The target is YwpF, an uncharacterized protein from Bacillus subtilis.

Target sequence: MKTFKLVDLNVERVDKEEQSIEQFPLIDGLIINKEDGENHWLIEALVQKEHLSFFEQLQNSQSEAKVFVTITKKSNRPAQLTAAVKNIVKLEESIQVLLYGQMVTRKQQGTETILESLVKEGYTGTKLIEAFKQKL

Starting nanobody, numbered sequentially along its chain: EVQLVESGGGLVQPGGSLTLSCAASGSTSGIYFMAWYRQAPGKKRELVAGITRFGGEKYADSVKGRFTISRDNAKNSVYLQMNSLRAEDTAVYYCAVQTFFSDGPDHWGQGTLVTVSS

A model of the two together, with the target as the first chain:
Amino acid sequence: MKTFKLVDLNVERVDKEEQSIEQFPLIDGLIINKEDGENHWLIEALVQKEHLSFFEQLQNSQSEAKVFVTITKKSNRPAQLTAAVKNIVKLEESIQVLLYGQMVTRKQQGTETILESLVKEGYTGTKLIEAFKQKL
Amino acid sequence: EVQLVESGGGLVQPGGSLTLSCAASGSTSGIYFMAWYRQAPGKKRELVAGITRFGGEKYADSVKGRFTISRDNAKNSVYLQMNSLRAEDTAVYYCAVQTFFSDGPDHWGQGTLVTVSS
């Protein structure tokens, strides 16, 4: 397992007709690469107790949610996971939440992979630019 | 595997103090929550105190203000400072850990007896 500092956590609300993203200020956090060959990651987050109902509702729905994390430095580009709540520990003044899921790597691995794919498909010139913009 | 080694139990007078220690060894990277439980004769095992990797604490109502849990992340160790001990605190105290994928504690120490008696 490889462990990284989690510096920002945003979670999609799944109970609304419109998609919305809620930010959870972290008291502390880690993100853990399970290194199991299946791209599984664990998020261990300590947040204020006021967020309990959000995470309990997500856990009870048994649904996965889109999760956006910033790792190591706040200046880093956010990564996306699809994850579910595995555990919630109620503490005296906070909660600790464990999320488990998979990193969404295909669209996050950079524009170079998109361009290489389009060139292999035969796109050139203006058509390449238009196709690339649609893939962003 | 996680292995837990407890120490610090013994006989103490009412109003006295005692410190329990527990060291975790083996595959400790998966430890999510470390805790002390206790079991008195004829009673169910109950949570006394617990602590997360980040230092978040949890206490049973019966021990709040008297007991303090702490941890040393470098040693994978957890400590229970027990002050103002009462006869009803007499029990076998168990160190326990919960790993990432368990629904509750999944590794237990052998237990250490604490007796509070005149």

All structures and effects described here are predicted rather than measured, and real binding may differ.

## Step 1: Arg53Tyr

Arg53, in the binder's CDR2 loop, rests against target Leu30 and forms a salt bridge with target Glu44. The binder is altered by Arg53Tyr, and its predicted grip loosens greatly.

No reliable pose emerges, so the new contacts are unknown. A likely cause is that neutral tyrosine cannot replace the charge pairing. The starting design remains the running best.

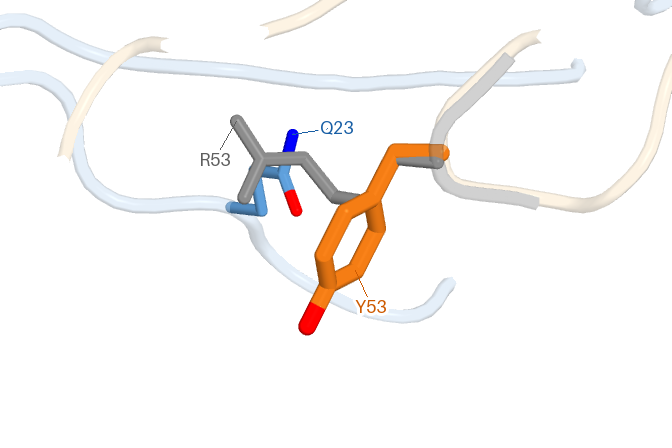
Arg53Tyr near target Gln23, with the old binder laid onto the new pose, the old side chain gray, the new one orange and the target residue blue. Here and below, any dashes link polar atoms that lie close in one sampled model; the description keeps to bonds found in a majority of the models.

## Step 2: Tyr32Asn and Phe101Met

Tyr32 in CDR1 touches target Glu44, Asn87, Val89, Gln96 and Leu98, while Phe101 in CDR3 meets target Lys34, Leu42 and Tyr100. After Tyr32Asn and Phe101Met, binding is expected to be much reduced.

The binder cannot be placed with confidence. Losing two rings probably strips away nonpolar surface, but this step cannot divide the blame. Neither swap is kept.

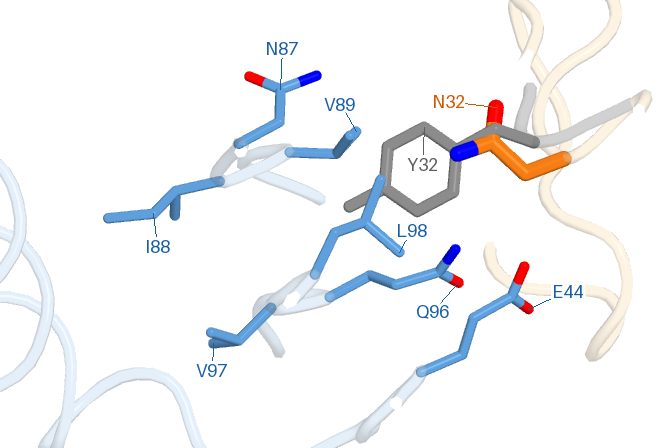
Tyr32Asn with target Glu44, Asn87, Val89, Gln96 and Leu98.

## Step 3: Tyr32Asn

Besides its packing, binder Tyr32 hydrogen-bonds to the backbone of target Gln96. Tyr32Asn, applied alone, yields a far looser predicted binder.

The pose is again uncertain, so this swap is damaging even with binder Phe101 intact. A small polar amide is probably a poor partner for the greasy surface around target Leu98. Tyrosine stays.

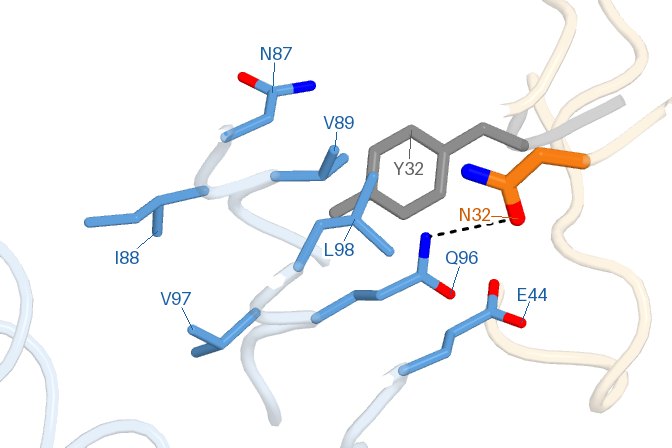
Tyr32Asn beside target Glu44, Asn87 to Val89, and Gln96 to Leu98.

## Step 4: Phe54Leu

Phe54 in CDR2 lies against target Asp28, Gly29, Leu30, Glu44, Leu46 and Gln96. With Phe54Leu, the modelled grip tightens greatly.

Leucine keeps all those neighbours and adds target Ala45, although binder Phe101 leaves target Lys34. A branched aliphatic side chain may settle against these strands better than a flat ring. This design becomes the running best.

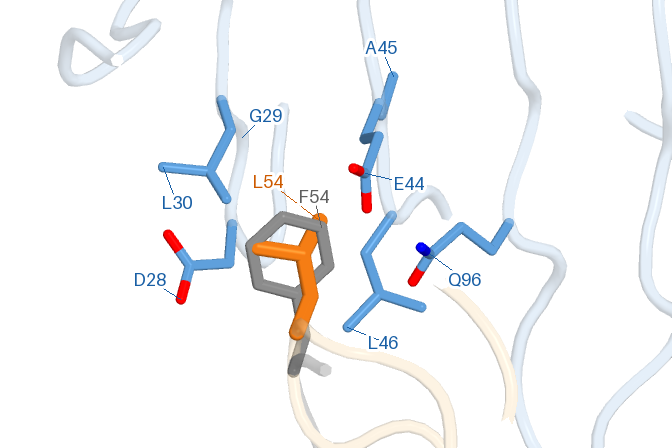
Phe54Leu among target Asp28, Gly29, Leu30, Glu44, Ala45, Leu46 and Gln96.

## Step 5: Thr52Tyr and Glu57Tyr

In CDR2, Thr52 touches target Leu91 and hydrogen-bonds to target Gln96, and Glu57 pairs backbone to backbone with target Glu92. Predicted binding after Thr52Tyr and Glu57Tyr is sharply reduced.

Both hydrogen bonds disappear. Binder Tyr52 meets target Val89 and Gln96, binder Tyr57 only grazes target Leu91, and binder Tyr32 and Phe33 lose Val89. The added bulk may push the interface out of register, though either swap could be responsible. Both are dropped.

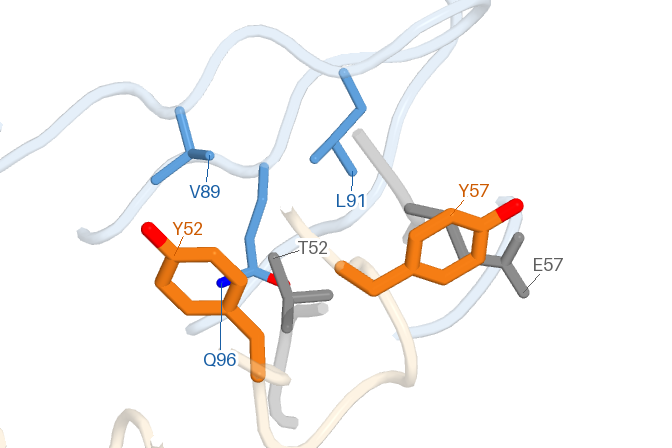
Thr52Tyr and Glu57Tyr with target Val89, Leu91 and Gln96.

## Step 6: Glu57Ala

Binder Glu57 holds target Glu92 through its main chain. Glu57Ala yields a looser binder in the prediction.

The backbone bond survives, but binder Leu54 loses target Ala45 and binder Ser102 loses a hydrogen bond to target Asn87. The local contacts do not explain the decline; perhaps alanine supports an extended backbone less well. The running best is unchanged.

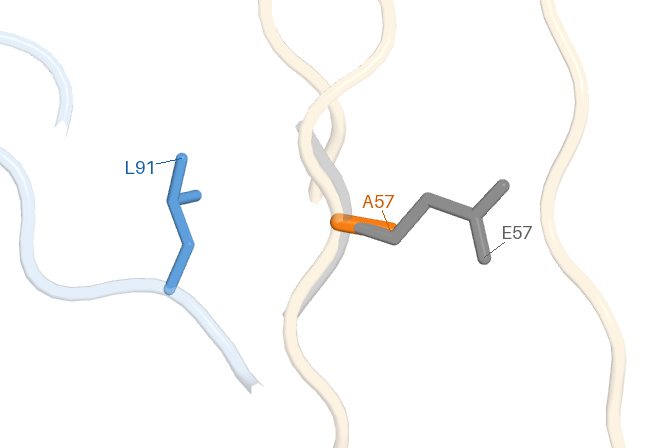
Glu57Ala near target Leu91.

## Step 7: Arg53His

Binder Arg53 still touches target Leu30 and pairs with the charge of target Glu44. The swap Arg53His leaves the computed grip much looser.

Histidine hydrogen-bonds to Glu44 but makes no salt bridge and misses Leu30. Together with step 1, this suggests that the site needs arginine's reach and positive charge. Arginine is retained.

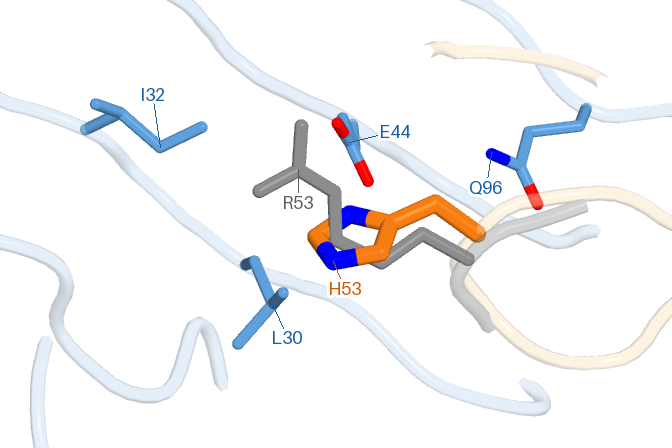
Arg53His with target Leu30, Ile32, Glu44 and Gln96.

## Step 8: Tyr32Asn and Leu54Ala

Binder Tyr32 here contacts target Asn87, Val89 and Leu98, while binder Leu54 covers the patch around target Gly29 and Leu46. After Tyr32Asn and Leu54Ala, expected binding is roughly unchanged.

The pose, however, is different: binder Asn32 touches target Pro78, and binder Ala54 meets target Asp8 and Lys74. The tie therefore compares different interfaces and does not show that the original site tolerates these swaps. Neither is carried forward.

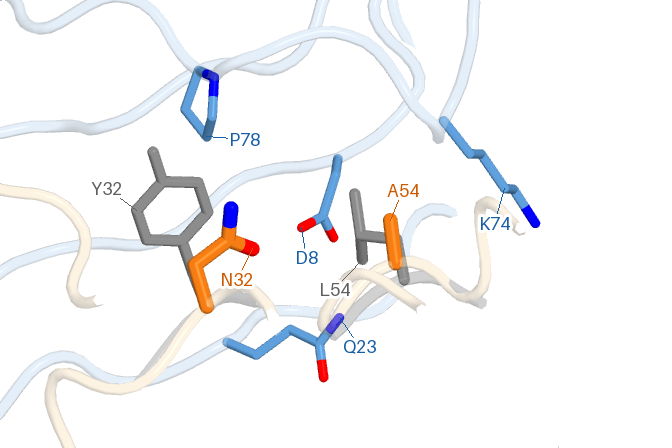
Leu54Ala and Tyr32Asn with target Asp8, Gln23, Lys74 and Pro78, the old binder laid onto the new pose.

## Step 9: Ser29Phe

Ser29 in CDR1 only brushes target Met1. Ser29Phe yields a slightly tighter predicted binder.

The ring reaches target Met1, Thr3 and Ile32, while binder Arg53 loses target Leu30. Extra buried surface, partly offset by that loss, could explain the small gain. Phe29 joins the running best.

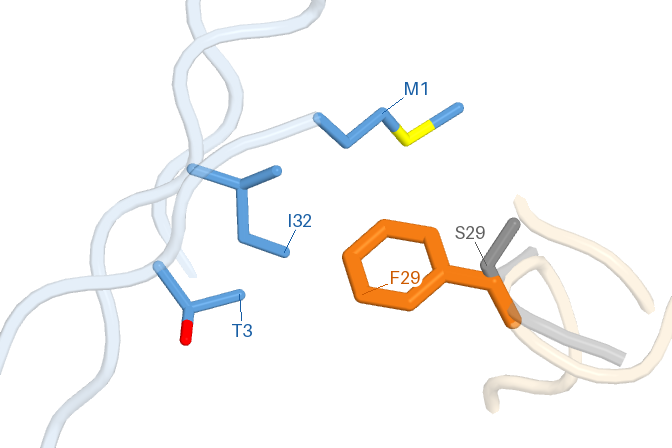
Ser29Phe with target Met1, Thr3 and Ile32.

## Step 10: Leu54Gly

Binder Leu54 sits among target Asp28, Gly29, Glu44, Ala45, Leu46 and Gln96. Leu54Gly removes its side chain, and the modelled grip loosens greatly.

The binder adopts another pose, with Gly54 skimming target Asp8, Gln23 and Lys74. As the alanine variant also moved, a sizeable side chain here probably anchors the original pose. Leucine stays.

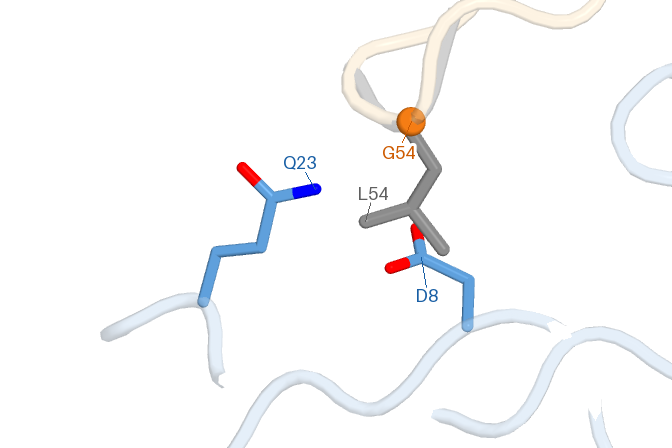
Leu54Gly with target Asp8 and Gln23, the old binder laid onto the new pose.

## Step 11: Glu57Thr

Binder Glu57 makes its backbone hydrogen bond to target Glu92. Predicted binding after Glu57Thr is slightly improved.

That bond persists, and neighbouring binder Lys58 gains one to the backbone of target Lys90. Threonine branches close to the main chain and favors extended conformations, so it may steady this stretch where alanine does not. Thr57 is carried forward.

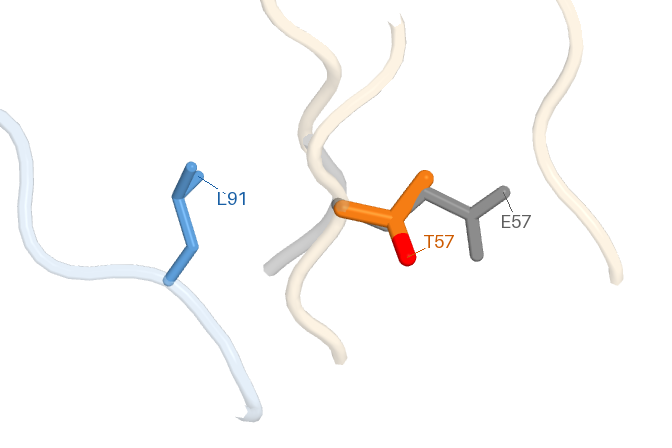
Glu57Thr near target Leu91.

## Step 12: Phe29Thr and Tyr32Val

Binder Phe29 touches target Met1 and Ile32. Binder Tyr32 spans target Glu44, Asn87 and Val89 and hydrogen-bonds to the target backbone at Gln96 and Leu98. Phe29Thr and Tyr32Val together yield a tighter computed binder.

Both new residues touch less: Thr29 hardly reaches target Met1, and Val32 meets only target Glu44 and Leu98. However, binder Phe100 gains target Lys86 and Leu99, and binder Arg53 regains target Leu30. A slimmer CDR1 may let the other loops seat better, though neither swap can be credited alone. The pair enters the running best.

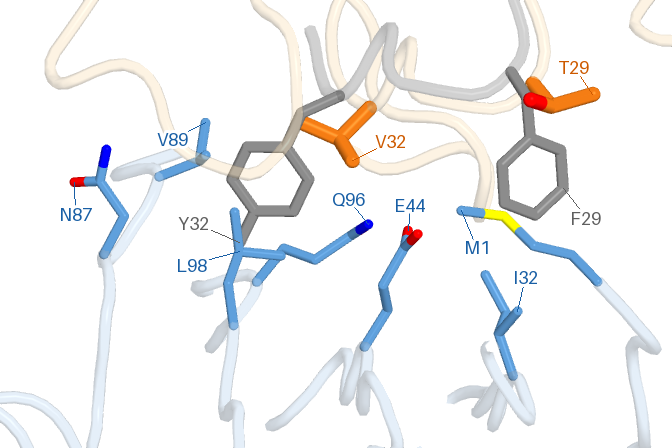
Tyr32Val and Phe29Thr with target Met1, Ile32, Glu44, Asn87, Val89, Gln96 and Leu98.

## Step 13: Val32Asn and Leu54Tyr

Binder Val32 rests on target Glu44 and Leu98, and binder Leu54 on the patch around target Ala45 and Leu46. With Val32Asn and Leu54Tyr, the expected grip becomes far looser.

There is no dependable pose to inspect. Earlier steps cast suspicion on both an amide at binder position 32 and a ring at 54, but their effects cannot be separated here. Both are discarded.

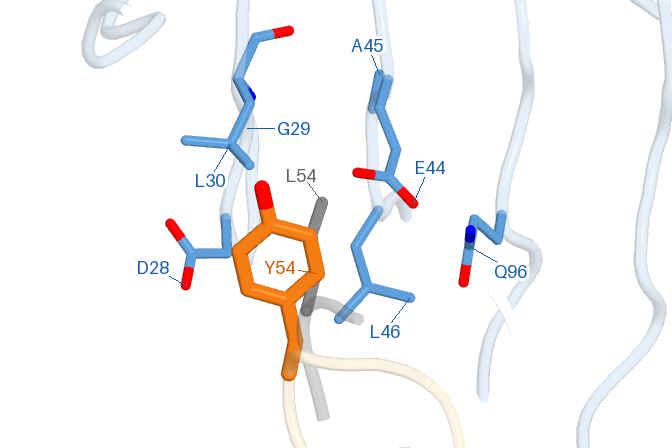
Leu54Tyr among target Asp28 to Leu30, Glu44 to Leu46, and Gln96.

## Step 14: Phe101Tyr

Binder Phe101 nestles against target Leu42, Lys86 and Tyr100. After Phe101Tyr, which adds only a hydroxyl, predicted binding is greatly reduced.

The ring loses those partners and just grazes target Lys34. Farther away, binder Lys58 lets go of target Lys90 and Leu91. The hydroxyl may lack room or a hydrogen-bond partner in this largely nonpolar niche. Phenylalanine is kept.

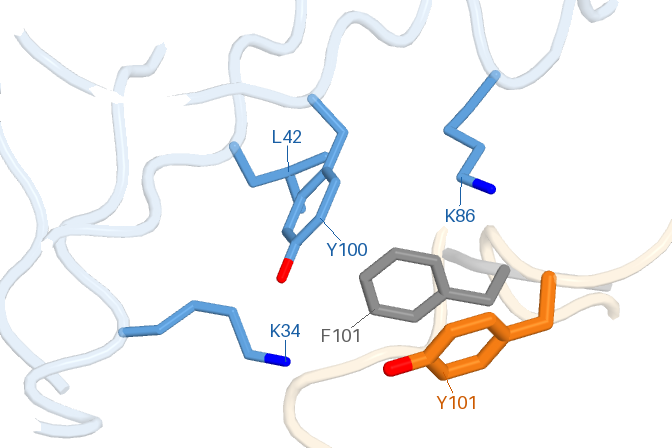
Phe101Tyr with target Lys34, Leu42, Lys86 and Tyr100.

## Step 15: Thr29Phe and Val32Asn

Binder Thr29 has only glancing contact with target Met1, while binder Val32 touches target Glu44 and Leu98. Thr29Phe and Val32Asn yield a far looser modelled binder.

Binder Phe29 reaches target Met1, Ile32 and Leu42, and binder Asn32 trades valine's packing for a hydrogen bond to target Gln96. Steps 3 and 9 make asparagine the likelier cause, although it is not isolated here. Neither swap is kept.

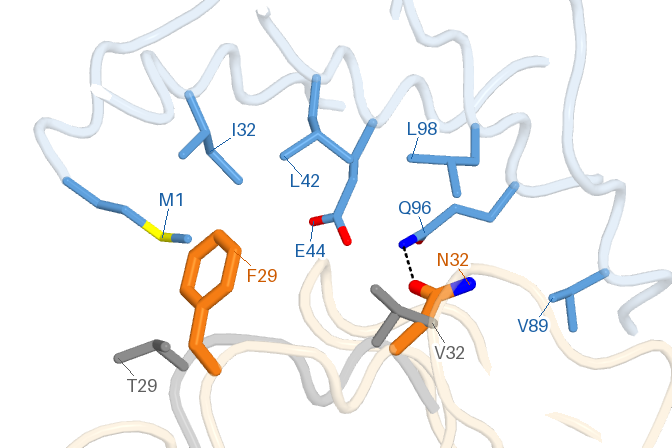
Val32Asn and Thr29Phe with target Met1, Ile32, Leu42, Glu44, Val89, Gln96 and Leu98.

## The overall best design

The best design carries Ser29Thr, Tyr32Val, Phe54Leu and Glu57Thr. It is predicted to bind far better than the start, with a confidently modelled interface.

Final sequence: EVQLVESGGGLVQPGGSLTLSCAASGSTTGIVFMAWYRQAPGKKRELVAGITRLGGTKYADSVKGRFTISRDNAKNSVYLQMNSLRAEDTAVYYCAVQTFFSDGPDHWGQGTLVTVSS

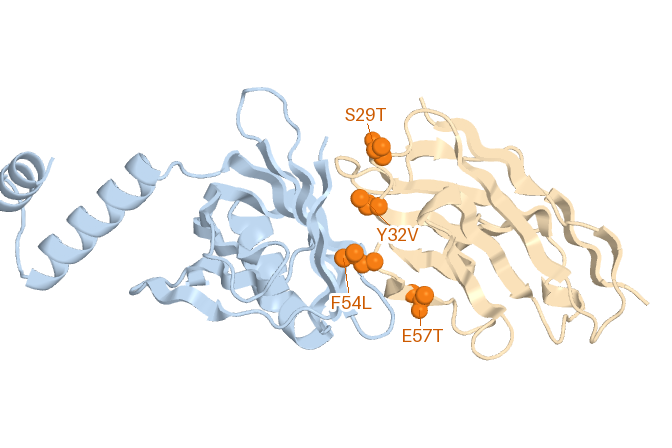
The final complex, with the target pale blue, the binder pale orange and side chains that differ from the start as orange spheres.

## What YwpF wants from a binder

The predictions favor well-fitted nonpolar side chains against the target's strands. Binder Leu54 covers the patch around target Ala45 and Leu46, while binder Phe100 and Phe101 cover target Leu42, Lys86 and Leu98 to Tyr100. Binder position 32 favors a side chain that can lie against target Leu98, with valine doing best when paired with threonine at 29.

Polar contacts complete the modelled interface. Binder Arg53 and framework Lys64 form salt bridges with target Glu44 and Glu92, respectively, and binder Thr52 hydrogen-bonds to target Gln96. Binder residues 57 to 59 hydrogen-bond to target Lys90 and Glu92, with threonine slightly preferred at 57.

In the binder, the predictions argue against losing the charge at 53, asparagine at 32, a ring or glycine at 54, alanine at 57, tyrosines at 52 and 57 together, and a hydroxyl on the ring at 101.